The target is an archaeal AsnC family protein, possibly a single domain of it: MVYAYVLITVSIGKIKEVIEAVKKIDGVIEADVITGPYDAIAKIKANDLGELTKTVIQQIHYIEGVIDTTTAIVISV

The starting binder is an antibody Fv: VH: QITLKESGPTLVKPTQTLTLTCTVSGFSDGAHIVHWIRQPPGKALEWLGVILHRDITDYNAAFMSRLTITKDNSKNQVVLTMNNMDPVDTATYYCARPGAGQIALAYWGQGTLVTVSS VL: DIQMTQSPSSLSASVGDRVTITCKASQDIKYRLAWYQQKPGKAPKLLIYDTSSRETGVPDRFSGSGYGTDFTFTISSLQPEDIATYFCQQYYGTPFTFGQGTKLEIK

In silico complex, binder last:
Amino acid sequence: MVYAYVLITVSIGKIKEVIEAVKKIDGVIEADVITGPYDAIAKIKANDLGELTKTVIQQIHYIEGVIDTTTAIVISV
Amino acid sequence: QITLKESGPTLVKPTQTLTLTCTVSGFSDGAHIVHWIRQPPGKALEWLGVILHRDITDYNAAFMSRLTITKDNSKNQVVLTMNNMDPVDTATYYCARPGAGQIALAYWGQGTLVTVSS
Amino acid sequence: DIQMTQSPSSLSASVGDRVTITCKASQDIKYRLAWYQQKPGKAPKLLIYDTSSRETGVPDRFSGSGYGTDFTFTISSLQPEDIATYFCQQYYGTPFTFGQGTKLEIK
């Protein structure tokens, strides 16, 4: 199992539609609208890095209103 | 009024390069997410590829060796280039765009028929 | 590639009839399925997205259901203006793929 946080930048006026769409994606555990340099954050669970990459690239980035994403993979320390 | 319109040649000879332009109007962000789809006469629609935000492209592997999608933000245009055309590439070519918060294609151009023939 | 198998390939029904069209995906696509209407010489028109959500301005007689691999599109009471070809499309994975279509005719 791989866990990641995806920080999302959203076009003005589209945050409500985008957050609703992100929450529906399989593997998205939770998603929130946030303050700061990003507009939303999603916690994602995937079987491996390949599946994680497909979820970000083929589901999140394809949503009309998503400008950019930054992915931070959870690691053990 | 959100509109998309395809423009370019309607007749291309085998081996020539096809260039089609999709002009997008009614969006404040212009041509940020635009898909290209074609429909051969009497056949199913085929997805060719997409240009996403930040000019990230993704192509159908069946076409990716001869397909390029670019955009010109200053003109709200997305350009499809397809090299080495063959008669089997005869189809109606569409550009299309998702609605807000969607991946599904809510907005389509009227399409342009491209015939590849000697 | 994810194959979309649509059935029937054509059908004929009377005004007022309930019409059902199915799509089957070759692998799990979750809810990422759309239904389009296409009239001759026109671009496809989006009717249903995300399996069951109606696009703005689409009449209530159009509906969709399913999850995973088996999907159904229904016209509850067929109207004369519904003569068209109907397509499903998956957008769970690239390349996005379409069914071959169902040609709907009235009587």
């Amino acid at each position: 199992m791989v866990y990641a946080y995806v920080l999302i930048t959203v076009s003005i006026g589209k945050i409500k539609e985008v957050i609703e769409a992100v929450k529906k994606i399989d593997g998205v555990i939770e998603a929130d609208v946030i303050t700061g340099p990003y507009d939303a954050i999603a916690k994602i669970k995937a079987n491996d890095l390949g599946e994680l990459t497909k979820t970000v690239i083929q589901q999140i980035h394809y949503i009309e209103g998503v400008i950019d994403t930054t992915t931070a993979i959870v690691i053990s320390v | 009024q959100i509109t998309l319109k395809e423009s370019g040649p309607t007749l291309v000879k085998p081996t020539q390069t096809l260039t089609l332009t999709c002009t997008v109007s009614g969006f404040s962000d212009g041509a940020h997410i635009v898909h290209w789809i074609r429909q051969p006469p009497g056949k199913a629609l085929e997805w060719l590829g997409v240009i996403l935000h930040r000019d990230i492209t993704d192509y159908n592997a069946a076409f990716m060796s001869r397909l390029t999608i670019t955009k010109d933000n200053s003109k709200n245009q997305v350009v499809l280039t397809m090299n080495n055309m063959d008669p089997v590439d005869t189809a109606t070519y569409y550009c299309a765009r998702p609605g807000a918060g969607q991946i599904a294609l809510a907005y389509w151009g009227q399409g342009t028929l491209v015939t590849v023939s000697s | 590639d994810i194959q979309m198998t649509q059935s029937p390939s054509s059908l004929s029904a009377s005004v007022g009839d309930r019409v059902t069209i199915t799509c089957k995906a070759s692998q799990d696509i979750k809810y990422r399925l759309a239904w389009y209407q296409q009239k001759p010489g026109k671009a496809p028109k989006l009717l249903i997205y995300d399996t069951s959500s109606r696009e703005t301005g689409v009449p209530d007689r159009f509906s969709g259901s399913g999850y995973g691999t088996d999907f159904t599109f229904t016209i509850s009471s067929l109207q004369p203006e519904d003569i068209a070809t109907y397509f499903c499309q998956q957008y769970y994975g690239t390349p996005f793929t379409f069914g071959q279509g169902t040609k709907l005719e009235i009587k």

Binder residues are marked HC (heavy chain) or LC (light chain), and unmarked residues belong to the target. Numbering is sequential along each chain. Nothing here is measured in a lab: structures and outcomes alike come from computation.

The site spans helical residues such as E17, K24, T55, Q58, Q59 and Y62, loop residues including K14, D26 and E64, and strand residues I67 and D68. At the start, both antibody chains surround Y62, CDR-H3 lies along E64, and salt bridges reach K14, K24, D26, E64 and D68. Each mutant is built on, and compared with, the best design so far, called the template.

Problem: What does HC Q102H + HC I103L + LC K30R + LC S52D do?

Solution: Predicted binding is sharply reduced. In CDR-H3, HC positions 101 and 102 lose their backbone hydrogen bonds to E64, and the leucine keeps Y62 and I63 but misses Q59. LC R30 preserves the D26 salt bridge, while LC position 52 stays off the target. A displaced CDR-H3 backbone may be responsible.

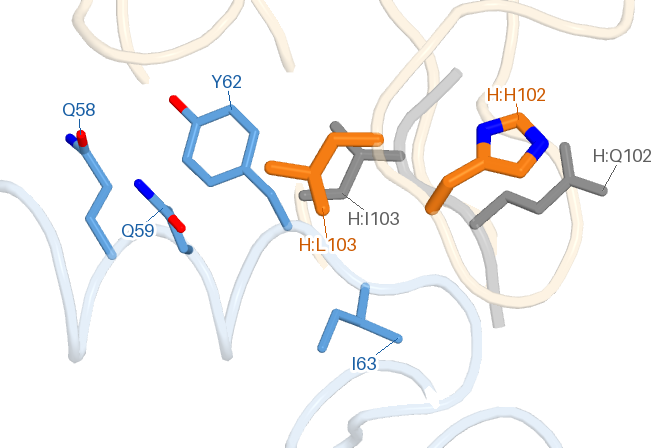
HC I103L and HC Q102H, with old side chains gray, new ones orange, and target Q58, Q59, Y62 and I63 blue. In every panel, a dashed line is a polar contact in that particular model; the text counts only contacts that most of the models share.

Problem: How does HC H53L + HC R54L + HC A100N + LC Y31D fare?

Solution: It is far inferior by the score, and no reliable pose emerges. The original residues touch I67, pair with D68, lie against K14 and E17, and hydrogen bond to the K24 and I25 backbone, respectively. Which change matters is unclear.

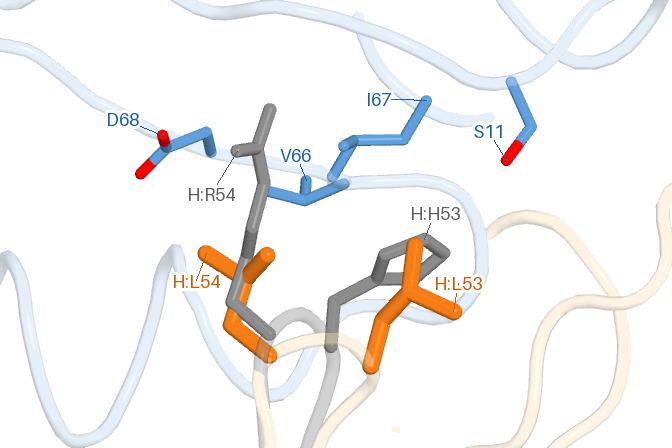
HC H53L and HC R54L overlaid on the template's pose, beside S11, V66, I67 and D68.

Problem: What follows from HC D29E + LC T94Y?

Solution: The pair is predicted to weaken binding greatly, leaving the pose uncertain. In the template, HC D29 pairs with K14, and LC T94 hydrogen bonds to Q58 while resting against Y62. Both replacements are larger, so crowding is plausible.

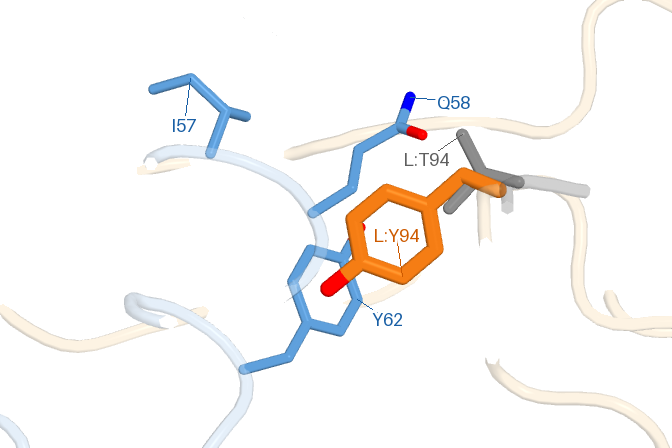
LC T94Y overlaid on the template's pose, with I57, Q58 and Y62.

Problem: What about HC I103M + LC Y31W + LC Y91T?

Solution: This is computed to be very unfavorable. Methionine lacks the isoleucine's contact with Q59, and LC position 91 drops its backbone hydrogen bond to that residue. Tryptophan still leans on K24 but lacks the tyrosine's bonds to the target backbone. HC H35 also leaves Y62, suggesting a wider loosening.

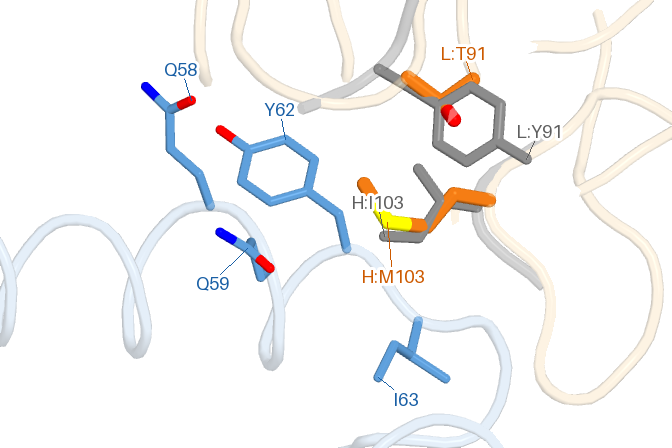
HC I103M and LC Y91T near Q58, Q59, Y62 and I63.

Problem: How does HC I33N + HC H53R + HC A100V compare?

Solution: Predicted binding is improved, and this mutant becomes the template. In CDR-H1, asparagine trades nonpolar contact with Y62 for a hydrogen bond to its backbone and contact with E64. In CDR-H2, arginine keeps I67, reaches G65 and forms a salt bridge with E64, despite the nearby positive K14. Valine meets K14 and E17 as alanine does. The added polar contacts may outweigh the loss of light chain bonds to D26 and Q59, though no single substitution can be credited.

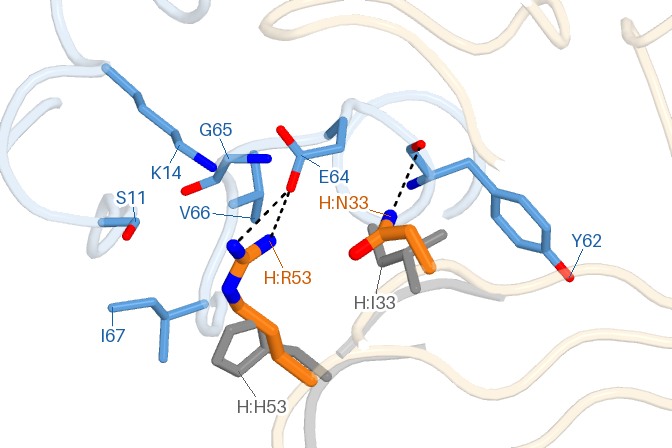
HC H53R and HC I33N with target residues including K14, Y62, E64 and I67.

Problem: What is the effect of HC L52F + LC G93I?

Solution: The pair is predicted to strengthen binding, and both substitutions join the template. Phenylalanine keeps the leucine's contact with Y62, now ring against ring. In CDR-L3, a glycine that only grazes Q58 becomes an isoleucine resting on T55. LC K30 also regains its D26 salt bridge. More buried nonpolar surface, at either position, is a reasonable explanation.

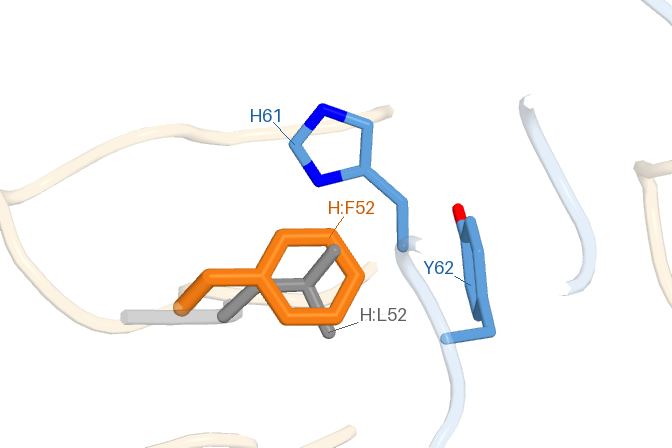
HC L52F beside H61 and Y62.

Problem: What happens with HC N33F + HC P98S + HC Q102M + LC Y31P?

Solution: Predicted binding is greatly reduced. Phenylalanine spreads across Y62, I63, E64 and V66 but cannot make the hydrogen bond that HC N33 now gives E64. The serine and methionine retain their positions' E64 contacts, while LC P31 leaves K24 and HC R53 loses its salt bridge. Covering a charged glutamate with a nonpolar ring may be costly.

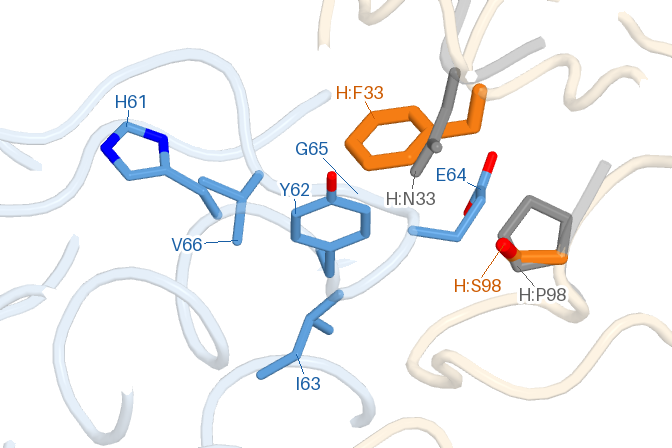
HC N33F and HC P98S along the target stretch from H61 to V66.

Problem: Where does HC V50W + LC Y92L land?

Solution: Far below the template by the score. Tryptophan reaches H61 as well as Y62, but HC H35 and HC F52 lose Y62, the latter moving to V66 and I67. The leucine gives up T55 while keeping Q59 and adding a backbone hydrogen bond there. The bulky indole seems to displace its neighbors around Y62.

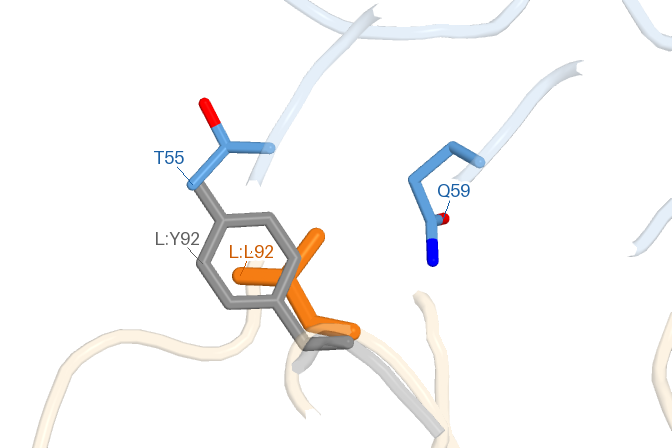
LC Y92L with T55 and Q59.

Problem: What does HC R53L + HC R97Y + HC I103M + LC Y31L bring?

Solution: The set is computed to be strongly unfavorable. Both arginines' salt bridges to E64 disappear, although HC Y97 and HC H32 offer it hydrogen bonds. HC L53 hardly reaches I67, LC L31 leaves K24, and methionine keeps the isoleucine's partners. Neutral donors may be poor replacements for positive charge beside E64.

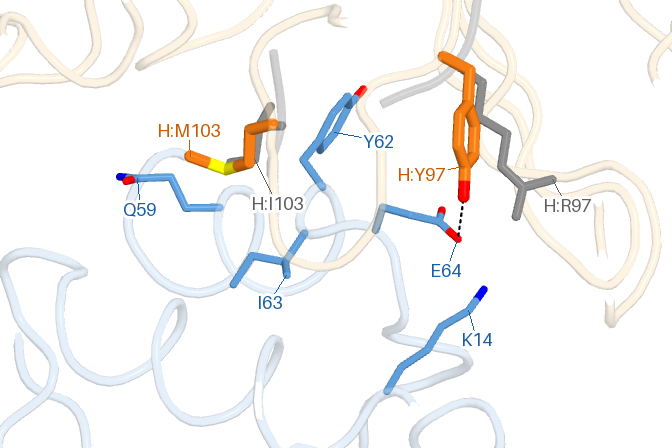
HC I103M and HC R97Y near K14, Q59, Y62, I63 and E64.

Problem: How does HC G99A + HC Q102L + LC Y31D + LC E55A fare?

Solution: It is superior by the score and becomes the template. The contacts do not explain why. HC position 99 still only brushes E64, leucine keeps the backbone hydrogen bond to E64, and LC position 55 remains out of contact. Aspartate gives up most of the tyrosine's hold on K24, and HC R53 exchanges its E64 salt bridge for a hydrogen bond to S11. Neither lost interaction therefore looks essential.

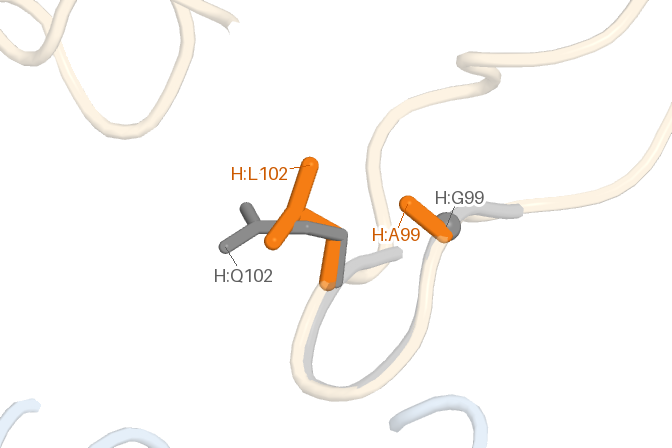
HC Q102L and HC G99A, with no target residue close enough to draw.

Problem: What comes of HC R54L + HC D58H?

Solution: These substitutions are predicted to weaken binding severely. The arginine's salt bridge to D68 and the aspartate's hydrogen bond to Y62 vanish, and neither replacement finds a steady partner. The binder shifts, with HC H35 and HC V50 leaving Y62. One or both polar CDR-H2 residues probably help set its orientation.

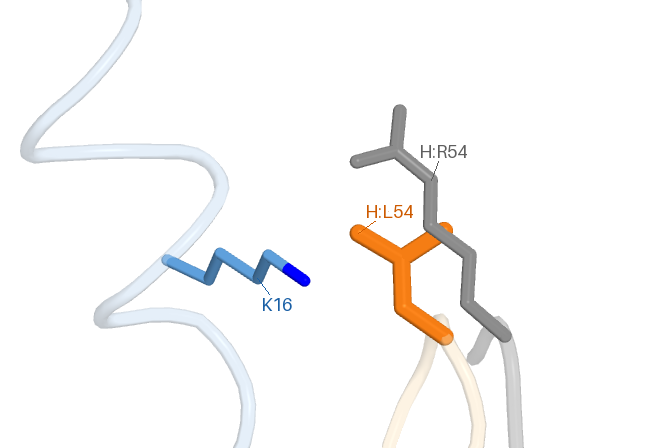
HC R54L with K16, the template binder overlaid on the mutant's pose.

Problem: What about HC V100K + HC I103M + LC K30Q?

Solution: Predicted binding is much reduced. Lysine gains a salt bridge to E17, while glutamine turns the D26 salt bridge into a hydrogen bond. Methionine retains the old contacts, but HC N33 loses its hydrogen bonds to Y62 and E64. The new charge pair apparently cannot offset the other changes.

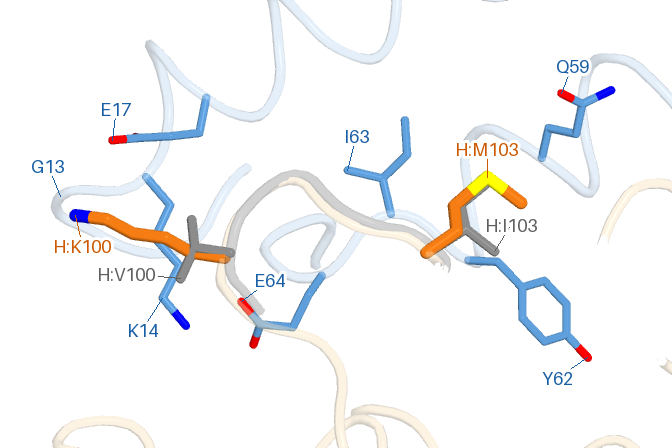
HC I103M and HC V100K with target residues including K14, E17, Y62 and E64.

Problem: How does HC R97K + HC I103Y compare?

Solution: It is computed to be highly unfavorable, for reasons the contacts leave unclear. Lysine keeps the E64 salt bridge. Tyrosine keeps Q59, Y62 and I63 and adds a hydrogen bond to the Q59 backbone, although LC T94 loses its packing against Q58. Similar contacts need not mean an equally good fit.

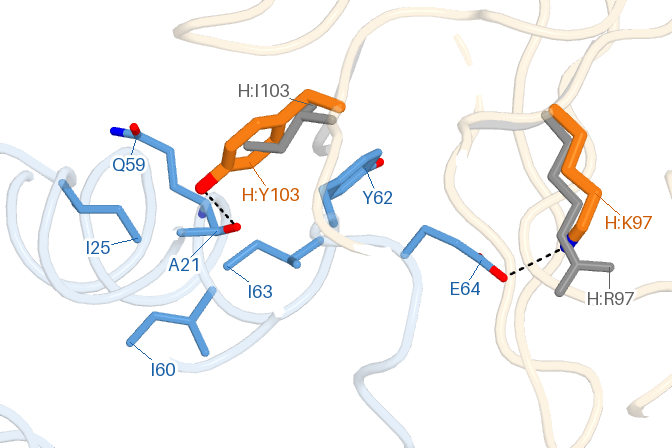
HC I103Y and HC R97K with target residues including Q59, Y62, I63 and E64.

Problem: What follows from HC G101F + HC I103W + LC S53R?

Solution: The mutant is far inferior by the score and cannot be placed with confidence. In the template, HC G101 bonds backbone to backbone with E64, HC I103 nestles against Q59, Y62 and I63, and LC S53 skims K24. Large rings may not fit where CDR-H3 approaches so closely, and arginine could repel K24.

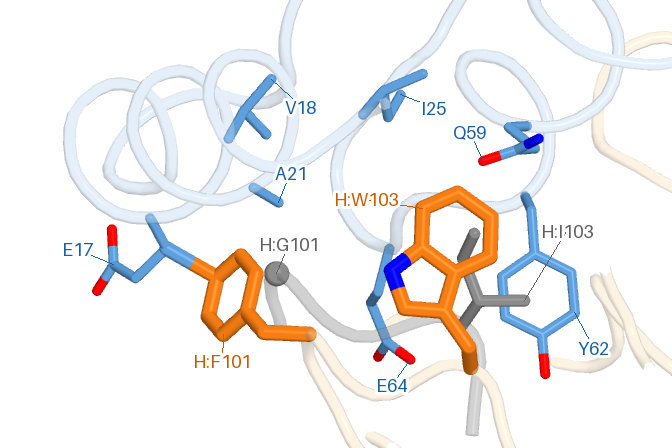
HC I103W and HC G101F with target residues including E17, A21, Y62 and E64.

Problem: What does HC R97Y + HC A99R + HC L102I + LC R32T do?

Solution: It is predicted to weaken binding markedly. Tyrosine again replaces the E64 salt bridge with a hydrogen bond and packing, and threonine scarcely reaches Q59, where LC R32 rests in the template. Contacts at HC positions 99 and 102 are unchanged. Losing the charge beside E64 is again a plausible cause.

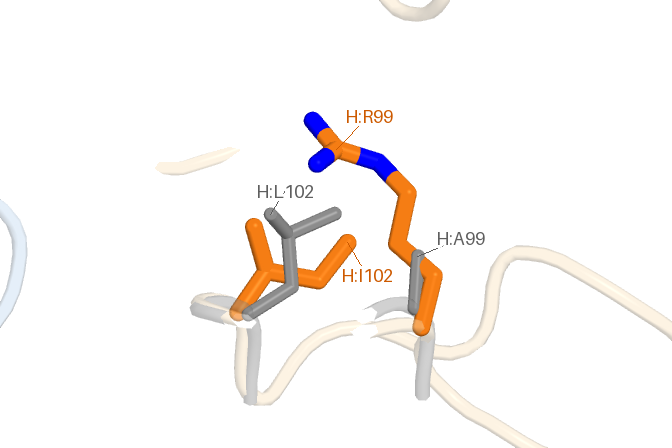
HC L102I and HC A99R, with no target residue near enough to show.

Problem: What happens with HC F52I + HC V100N + HC G101S + LC Y92S?

Solution: Predicted binding is steeply reduced, with no dependable pose to inspect. The replaced residues meet Y62, K14 and E17, the E64 backbone, and T55, respectively. Glycine may permit a loop shape that serine disfavors, but any of these substitutions could contribute.

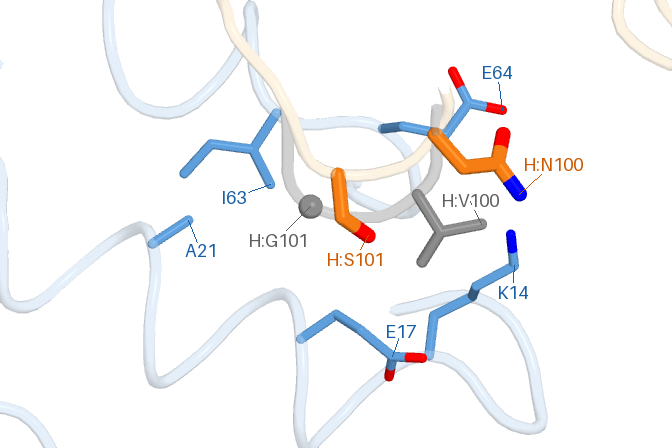
HC V100N and HC G101S near K14, E17, A21, I63 and E64.

Problem: What is the effect of HC D29Q + HC P98R?

Solution: The pair is computed to be very unfavorable. Glutamine loses the aspartate's salt bridge to K14 and finds no steady partner. Arginine trades the proline's contact with E64 for contact with Y62 and hydrogen bonds to the H61 and Y62 backbone. The lost charge pair or the lost rigidity of proline may outweigh those gains.

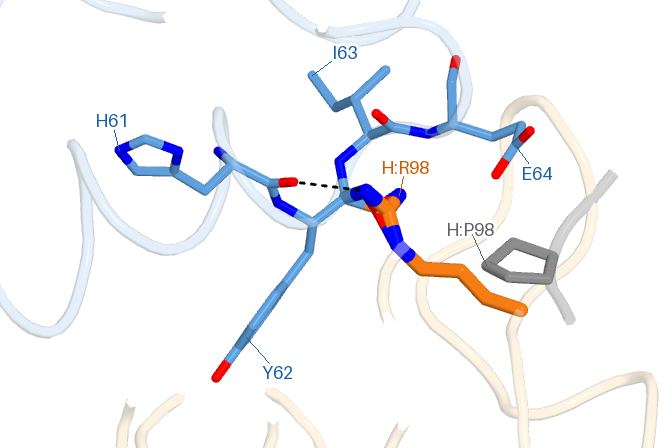
HC P98R beside H61, Y62, I63 and E64.

The best design is the last template, which is far superior to the start by the score and has a confidently predicted interface. It carries HC I33N + HC L52F + HC H53R + HC G99A + HC A100V + HC Q102L + LC Y31D + LC E55A + LC G93I.

Its sequence is: VH: QITLKESGPTLVKPTQTLTLTCTVSGFSDGAHNVHWIRQPPGKALEWLGVIFRRDITDYNAAFMSRLTITKDNSKNQVVLTMNNMDPVDTATYYCARPAVGLIALAYWGQGTLVTVSS VL: DIQMTQSPSSLSASVGDRVTITCKASQDIKDRLAWYQQKPGKAPKLLIYDTSSRATGVPDRFSGSGYGTDFTFTISSLQPEDIATYFCQQYYITPFTFGQGTKLEIK

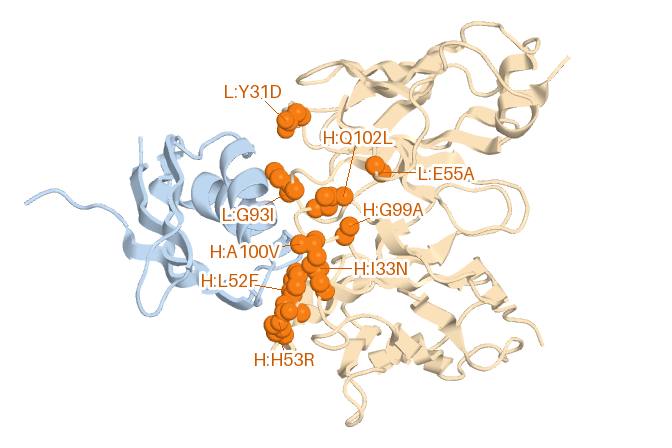
The final complex, with the target pale blue, the binder pale orange and side chains that differ from the start as orange spheres.

Every mutant combines substitutions, so what this target wants at any one position is an inference. The predictions favor a snug enclosure for Y62, built from HC H35, HC V50, HC F52, HC I103, LC T94 and LC F96, with HC D58 supplying a hydrogen bond. For E64 they favor polar partners: arginine at HC 97, asparagine at HC 33, and the backbone of HC G101 and HC L102. Around this core, they favor matched charges (HC D29 with K14, HC R54 with D68, LC K30 with D26), arginine at HC 53 reaching S11 and I67, and nonpolar side chains at HC 100 and LC 93.

The changes to avoid, by these predictions, are tryptophan at HC 50, a nonpolar ring at HC 33, and removal of those matched charges. Every mutant that replaces HC R97, HC P98, HC G101 or HC I103 is computed to fare far worse, even with a conservative swap, so the predictions favor preserving both the charge and the shape of this part of CDR-H3.